Researcher: The target is an MmcQ/YjbR family DNA-binding protein from Phenylobacterium sp.

Target sequence: MTSPPPAAVPQASALRAAIQAMPGAGGSPLALPSARGVTLWKVMGRMFAIQTDAPKNQSVILKCDPHLAEILKQQYAGVGHRSHLDRRFWISVTLDADVPLAETQRLVAHSYDLVRAGLTRKQKAELEALAT

Starting nanobody: QVQLQESGGGLVQAGGSLRLSCAASGRDFSIYIMGWFRQAPGKEREFVAAIKWDDGSTYDADSVKGRFAISRDNAKNTVYLQMNSLKPEDTAVYYCAAVVSLSSSSSRSLKIYWGQGTQVTVSS

A model of the two together, with the target as the first chain:
Amino acid sequence: MTSPPPAAVPQASALRAAIQAMPGAGGSPLALPSARGVTLWKVMGRMFAIQTDAPKNQSVILKCDPHLAEILKQQYAGVGHRSHLDRRFWISVTLDADVPLAETQRLVAHSYDLVRAGLTRKQKAELEALAT
Amino acid sequence: QVQLQESGGGLVQAGGSLRLSCAASGRDFSIYIMGWFRQAPGKEREFVAAIKWDDGSTYDADSVKGRFAISRDNAKNTVYLQMNSLKPEDTAVYYCAAVVSLSSSSSRSLKIYWGQGTQVTVSS
């Protein structure tokens, strides 16, 4: 199966559930009128995902290794760059499209890990304590 | 830990061919993507070709399309780059890249590993 059926579990809901299980991850809706349906996902105050869950726009913006990002953009029509963030390090993933759910979940975990790796030793230790 | 062993670089005259190989080894990993990047002196590292491990689909940079072919041997965790009709502009250090999923992390996120690089020099 190249992609999951959209009717059983929409990718947006599956991604929110996966993120909420990540240590120290939290989200807040962006309450601006032009940003309806947007959730900013952060760990220790640093953003690792921007999720848009709106009619005709189901997507997530993720931090990504720049060389992996280059490969994914060539591999998937659903992977691109549609943000003001640095195009070398941030990708946009269209949900419920040509990227399978399992791969999108790995990309979300990849983004979380990249942001976590940039935290201070104190912040990392605090996160490890939450995971135990 | 994943280790990448590259081979097959060298000196060749324009119009010639070389075949690069890269084998991934280690424990507790599964390959998502393998591929090749190259870096010429004074330039940024650039994408050459990649292969998705599950279905074997391939993606080539425009600059090498029709001249280079990426392939794999699943049983050996090895990727190959057949380079034909080589030009002096192809002179670079070629780096193998492996994007893998490690079983040791609760997140199971992707990690990228790089080979040490192999020099390809195309003389006119």
């Amino acid at each position: 199966m190249t992609s999951p059926p959209p009717a059983a579990v929409p990718q947006a809901s599956a991604l929110r559930a996966a993120i909420q299980a990540m240590p120290g991850a939290g989200g807040s809706p962006l309450a601006l009128p032009s940003a309806r349906g947007v959730t900013l996902w952060k760990v220790m105050g640093r953003m690792f995902a921007i999720q848009t869950d709106a009619p005709k726009n189901q997507s997530v913006i993720l931090k990504c290794d720049p060389h992996l990002a280059e490969i994914l953009k060539q591999q998937y029509a659903g992977v691109g760059h549609r943000s003001h963030l640095d195009r070398r390090f941030w990708i946009s993933v269209t949900l419920d499209a040509d990227v399978p759910l399992a791969e999108t979940q790995r990309l979300v975990a990849h983004s979380y890990d990249l942001v976590r790796a940039g935290l201070t030793r104190k912040q990392k230790a605090e996160l490890e304590a939450l995971a135990t | 830990q994943v280790q990448l062993q590259e081979s097959g670089g060298g000196l060749v005259q324009a119009g010639g061919s070389l075949r690069l190989s890269c084998a991934a080894s280690g424990r507790d990993f599964s390959i998502y993507i393998m591929g090749w990047f190259r870096q010429a002196p004074g330039k940024e590292r650039e994408f050459v070709a990649a292969i998705k491990w599950d279905d074997g689909s391939t993606y080539d940079a425009d600059s090498v399309k029709g001249r280079f072919a990426i392939s794999r041997d699943n049983a050996k965790n090895t990727v190959y780059l057949q380079m034909n009709s080589l030009k002096p502009e192809d002179t670079a250090v070629y780096y193998c890249a492996a994007v893998v999923s490690l079983s040791s992390s609760s997140s199971r996120s992707l990690k990228i590993y790089w080979g040490q690089g192999t020099q390809v020099t195309v003389s006119s």

Modeller: All structures and outcomes here are computed predictions, not measurements.

Researcher: Numbering sequentially along each chain, the first mutant is Lys52→Gly + Arg108→Asn. In CDR2, Lys52 packs on target Gln75, hydrogen-bonds to Tyr76 and forms a salt bridge with Glu103. In CDR3, Arg108 grazes target Arg106. Tell me plainly whether this helps or harms predicted binding.

Modeller: It harms it. Gly52 makes no lasting contact, while Asn108 brushes target Arg106 and Ala109. Losing lysine's polar reach is the likelier cause, though the edits aren't separated. The starting design remains the template.

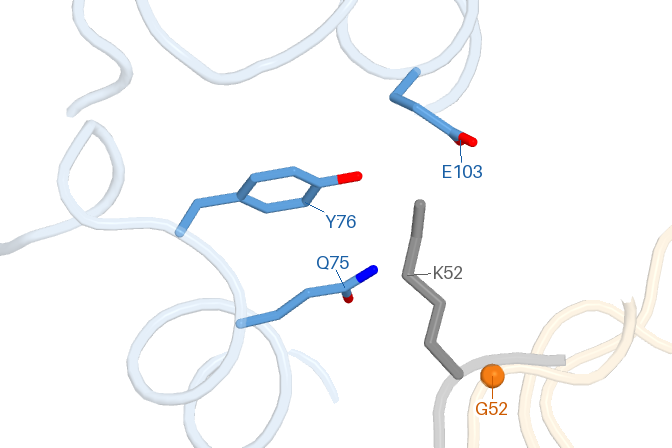
Lys52→Gly near target Gln75, Tyr76 and Glu103, with the old side chain gray, the new orange and target residues blue. Dashes in these pictures mark polar contacts in a single prediction; the description keeps to bonds found in a majority of the models.

Researcher: Next is Ser57→Gly + Ser109→Ala. Ser57 in CDR2 has no steady contact; Ser109 in CDR3 lies against target Ala109 and His110 and hydrogen-bonds to Asp113. Say whether the pair is predicted to hurt or help.

Modeller: It hurts. Gly57 stays clear, and the binder's Ala109 touches target Ala109 and Asp113 without the hydrogen bond. Binder Lys52 also loses its bond to target Tyr76. Either edit could be responsible.

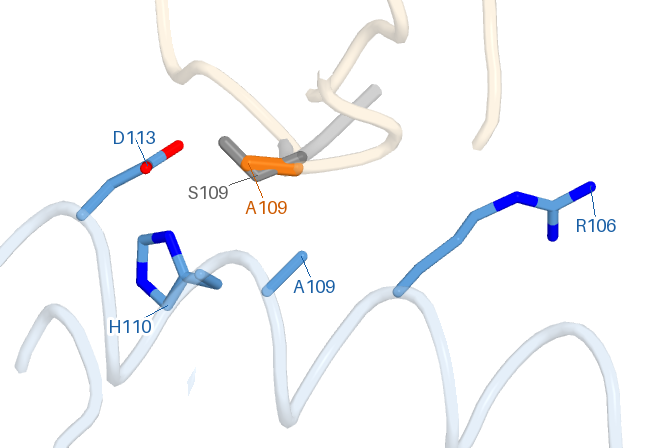
Ser109→Ala near target Ala109, His110 and Asp113.

Researcher: Tyr32 in CDR1 packs on target Leu72 and Glu103, hydrogen-bonding to the latter; Lys111 in CDR3 has no steady partner. Does the Tyr32→Gln + Lys111→Arg mutant lose predicted affinity?

Modeller: Yes, a great deal. Gln32 bonds to target Arg106 instead, and Arg111 finds no partner. Binder Ala50 and Lys52 lose their packing on target Ile71 and Gln75, so in this setting the ring may support neighbouring contacts.

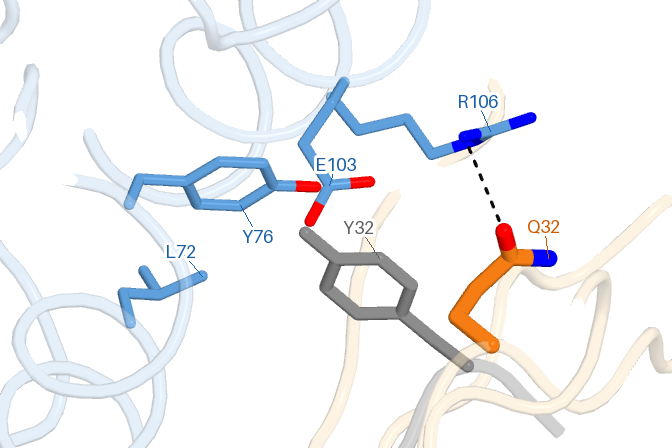
Tyr32→Gln near target Leu72, Glu103 and Arg106.

Researcher: Tyr32→Leu + Ser101→His replaces that same ring, along with a CDR3 serine that skims target Arg106. Does it help or harm in the model?

Modeller: It harms badly. Leu32 only grazes target Glu103 and Arg106. His101 packs on and bonds to Arg106, but binder Ala50 and Lys52 again lose contacts. Disruption around position 32 may outweigh that gain, or histidine may itself fit poorly.

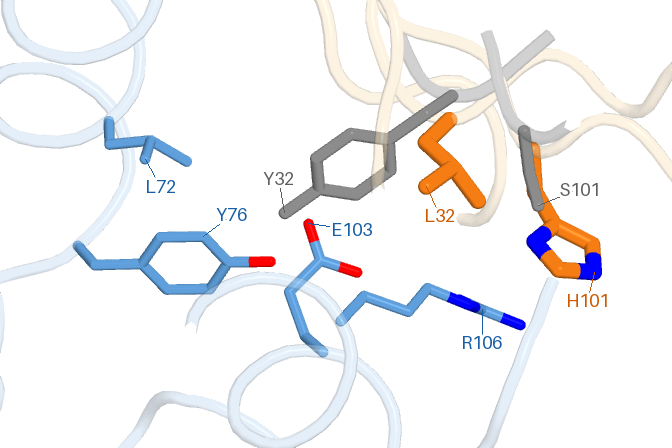
Tyr32→Leu + Ser101→His near target Leu72, Glu103 and Arg106.

Researcher: Tyr59 in CDR2 rests on target Gln74 and Gln75. Say whether Tyr59→Phe hurts or helps predicted binding.

Modeller: Neither. Phe59 keeps the same packing, suggesting the hydroxyl is dispensable. The template keeps tyrosine.

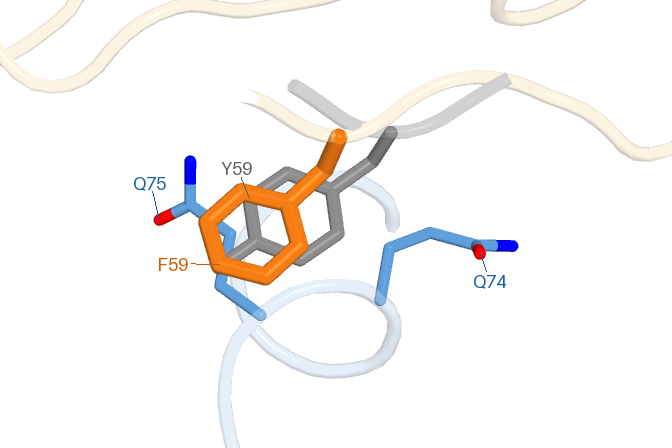
Tyr59→Phe near target Gln74 and Gln75.

Researcher: Lys52→Tyr + Ser109→Tyr replaces the residues bonded to target Tyr76 and Glu103, and to Asp113, respectively. Is affinity predicted to fall?

Modeller: Yes, sharply. Tyr52 packs on and bonds to target Gln75 but has no salt bridge; Tyr109 merely leans on Asp113. Lost charge at 52 or excess bulk at 109 could explain it.

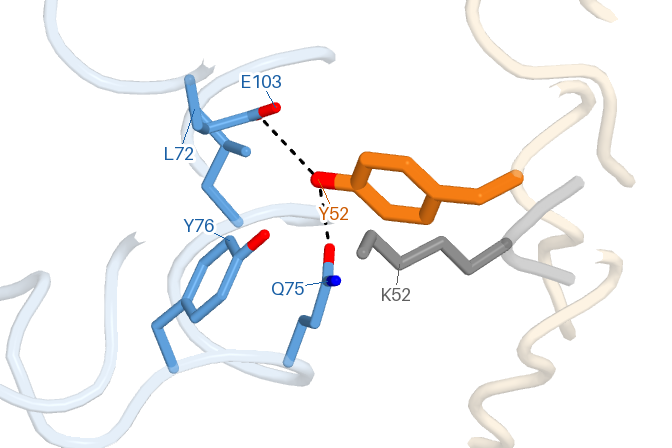
Lys52→Tyr near target Gln75, Tyr76 and Glu103.

Researcher: Now Ile33→Val + Ser101→Thr. Ile33 in CDR1 packs on target Ile71, and Ser101 skims Arg106. Plainly, is the prediction help or harm?

Modeller: Help, and this becomes the template. Both new residues keep the old contacts, while binder Ala50 loses target Ile71 and Lys52 loses Gln75 and Tyr76. The contacts don't explain the gain, and neither edit can be credited alone.

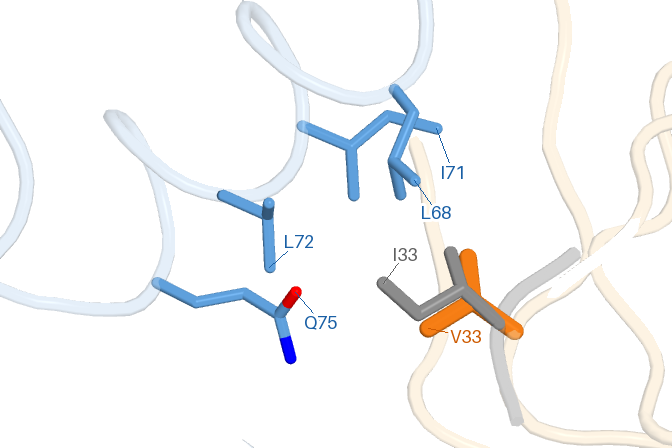
Ile33→Val near target Leu68, Ile71 and Gln75.

Researcher: Ser107 in CDR3 hydrogen-bonds to target Asp113. Say whether Ser107→Leu is expected to hurt or help binding.

Modeller: It helps, and joins the template. Leucine gives up that bond and packs on target Tyr112. Covering an aromatic surface probably pays more than a hydrogen bond that competes with water.

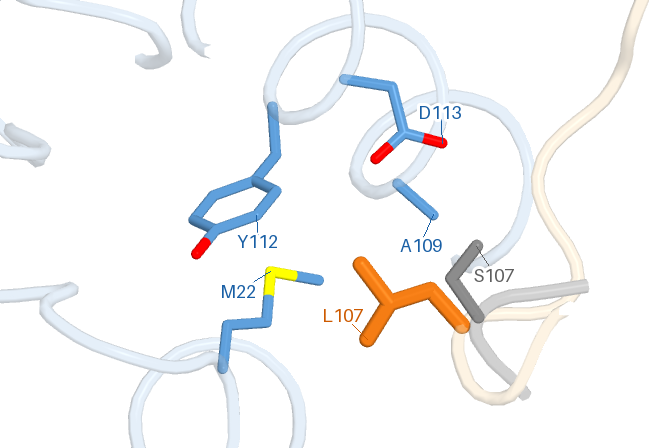
Ser107→Leu near target Met22, Tyr112 and Asp113.

Researcher: Asp54 in CDR2 sits near the like-charged target Glu103, and Ser109 still bonds to Asp113. Does Asp54→Gly + Ser109→Asp lose predicted affinity?

Modeller: Yes, heavily. Gly54 removes one unfavorable pairing, but Asp109 puts a negative charge against target Asp113. That repulsion is the likely culprit, though glycine might also loosen CDR2.

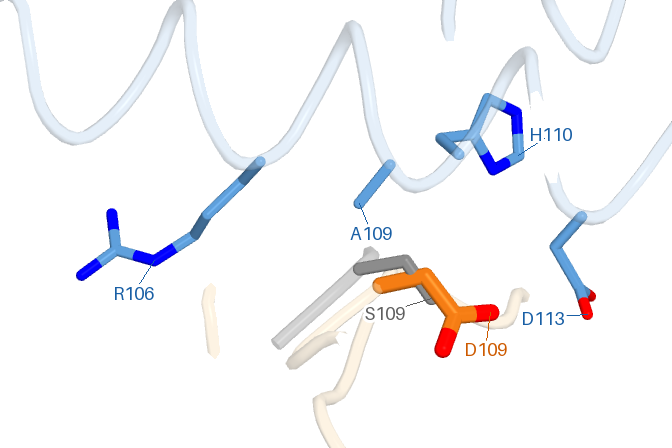
Ser109→Asp near target His110 and Asp113.

Researcher: In this template, Lys111 forms a salt bridge with target Asp113. Tell me whether Lys111→Arg alone helps or harms predicted binding.

Modeller: Neither, really. Arg111 hardly reaches Asp113, so the bridge seems to contribute little. Lysine stays.

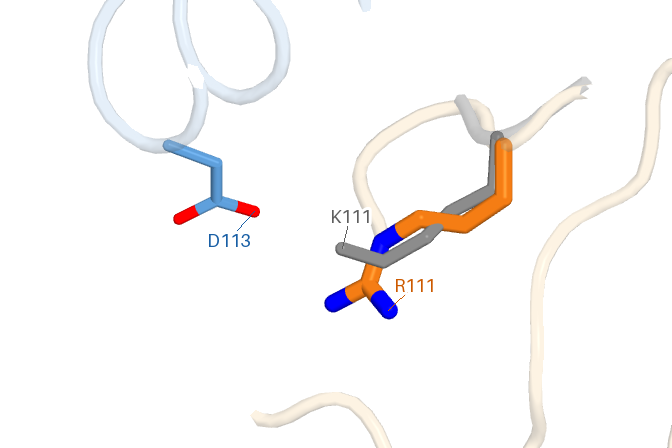
Lys111→Arg near target Asp113.

Researcher: And Ser109→Ala alone, replacing the serine that touches target Ala109, His110 and Asp113: is it predicted to hurt or help?

Modeller: Neither. Alanine keeps only the packing on target Ala109, and binder Lys111 loses its bridge. Small size may matter more than the hydrogen bond. That casts suspicion on Ser57→Gly earlier, although the template differed. Serine stays.

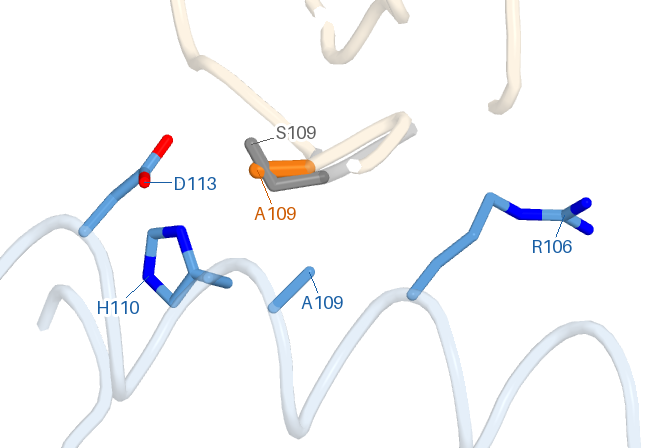
Ser109→Ala near target Ala109, His110 and Asp113.

Researcher: Tyr59→Gln replaces the ring lying on target Gln74 and Gln75. Does this mutant lose affinity in the model?

Modeller: Yes, it does. Gln59 touches the same residues, but a flexible polar chain probably covers them less well than a flat ring.

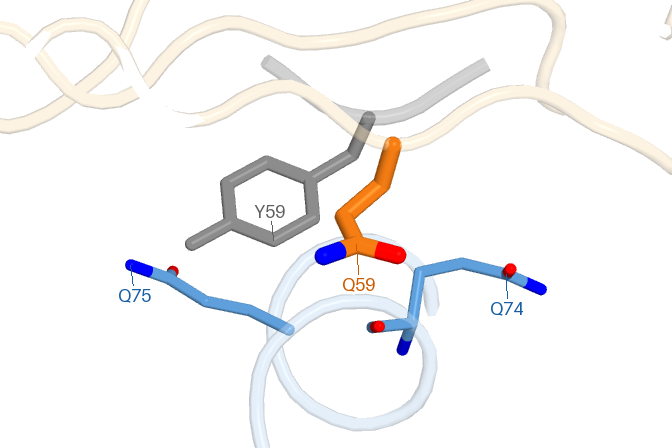
Tyr59→Gln near target Gln74 and Gln75.

Researcher: Next, Lys52→Trp + Leu107→Phe. Lys52 now just pairs with target Glu103, and the binder's Leu107 packs on Tyr112. Predicted help or harm?

Modeller: Severe harm. Trp52 packs on target Ile71, Leu72 and Gln75, and Phe107 on Met22, Pro23 and Tyr112. The added packing apparently cannot offset the lost positive charge or the strain of fitting bulky rings.

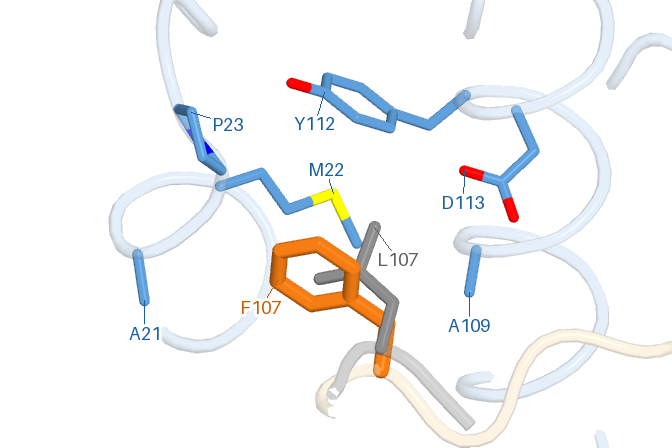
Leu107→Phe near target Met22, Pro23 and Tyr112.

Researcher: Ile112 in CDR3 packs on target Asp65. Say whether Ile112→Pro hurts or helps the predicted binding.

Modeller: It hurts. Pro112 still touches Asp65, but the nanobody shifts, and its Tyr32 and Val33 lose target Glu103 and Ile71. Despite new contacts elsewhere, proline's constrained backbone probably seats the loop less well.

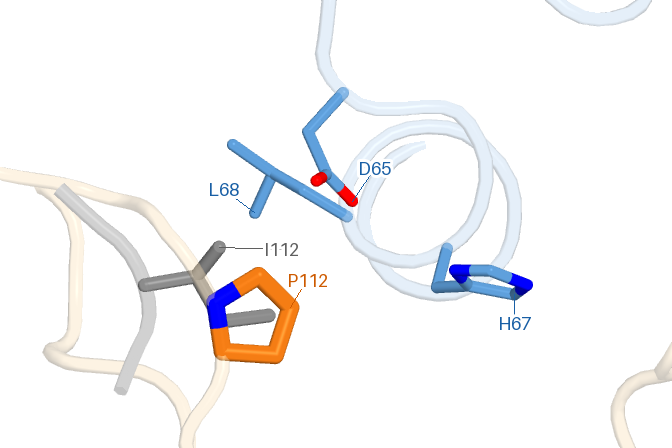
Ile112→Pro near target Asp65, His67 and Leu68.

Researcher: Val33 sits on target Ile71. Is Val33→Met predicted to lose affinity?

Modeller: Yes. Met33 still packs on Ile71, and small contact changes elsewhere run both ways. The site may prefer a compact, branched side chain.

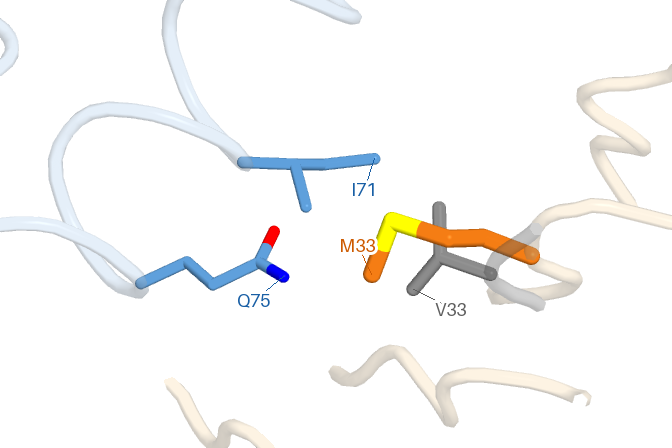
Val33→Met near target Ile71 and Gln75.

Researcher: Now Tyr32→Gln + Lys52→Arg. Tyr32 packs on target Leu72 and Glu103 and bonds to Gln75 and Glu103; Lys52 pairs with Glu103. Tell me plainly how predicted binding fares.

Modeller: It improves, giving a new template. Gln32 just brushes target Arg106, while Arg52 packs on Gln75 and bonds to Gln75 and Tyr76, without the Glu103 bridge. Gln32 appeared in a much poorer mutant earlier, so context seems to matter: arginine may take over tyrosine's hold on Gln75. Neither edit is isolated.

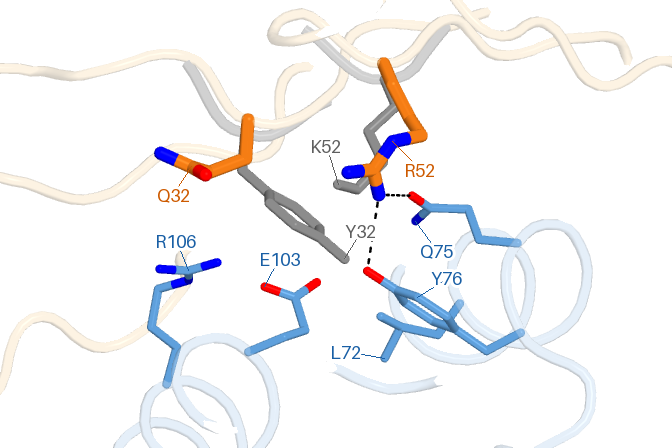
Tyr32→Gln + Lys52→Arg near target Gln75, Tyr76, Glu103 and Arg106.

Researcher: Tyr59 covers target Gln74 and Gln75, and the binder's Leu107 now touches Met22 and Tyr112. Is Tyr59→Gly + Leu107→Ile predicted to hurt or help?

Modeller: Hurt. Gly59 loses its contacts, and Ile107 keeps target Tyr112 but trades Met22 for Ala109. Losing the ring fits the earlier result with glutamine at 59, though isoleucine may contribute.

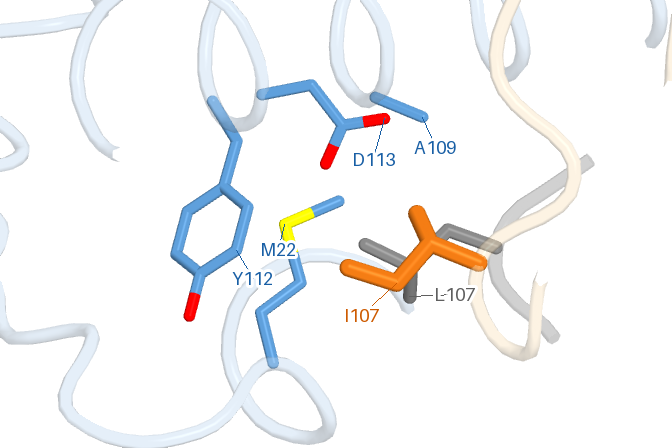
Leu107→Ile near target Met22, Ala109 and Tyr112.

Researcher: Which design is best overall?

Modeller: The one carrying Tyr32→Gln + Ile33→Val + Lys52→Arg + Ser101→Thr + Ser107→Leu. It is predicted to bind far better than the start, with a confidently modelled interface.

Final sequence: QVQLQESGGGLVQAGGSLRLSCAASGRDFSIQVMGWFRQAPGKEREFVAAIRWDDGSTYDADSVKGRFAISRDNAKNTVYLQMNSLKPEDTAVYYCAAVVTLSSSSLRSLKIYWGQGTQVTVSS

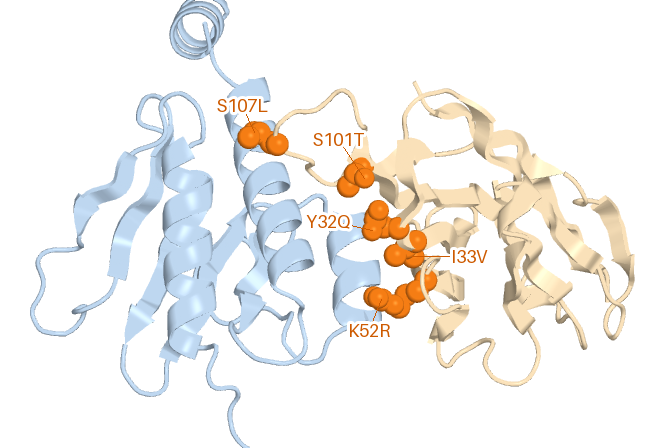
The final complex, with the target pale blue, the binder pale orange and side chains that differ from the start as orange spheres.

Researcher: What does this target want from a binder?

Modeller: The predictions favor broad packing on a mostly helical surface. Binder framework residues Phe37, Arg45, Phe47 and Trp114 together cover target His67, Glu70, Ile71 and Gln74. In CDR3, Val99, Leu110 and Ile112 cover target Asp65, His67, Leu68, Arg106 and Leu107, and Leu110's backbone bonds to target His110. Of these binder positions, only 112 is varied.

Among the edited positions, the predictions favor leucine at 107 against target Met22 and Tyr112, an aromatic ring at 59 over Gln74 and Gln75, and a small, uncharged residue at 109. At 52 they favor a long, positive hydrogen-bond donor, best as arginine paired with Gln32; valine at 33 likewise comes paired with Thr101.

They disfavor proline at 112, methionine at 33 and a ringless 59. Less certainly, since these edits come in pairs, they argue against glycine or aromatics at 52, bulk or negative charge at 109 beside target Asp113, and removing Tyr32 while lysine occupies 52.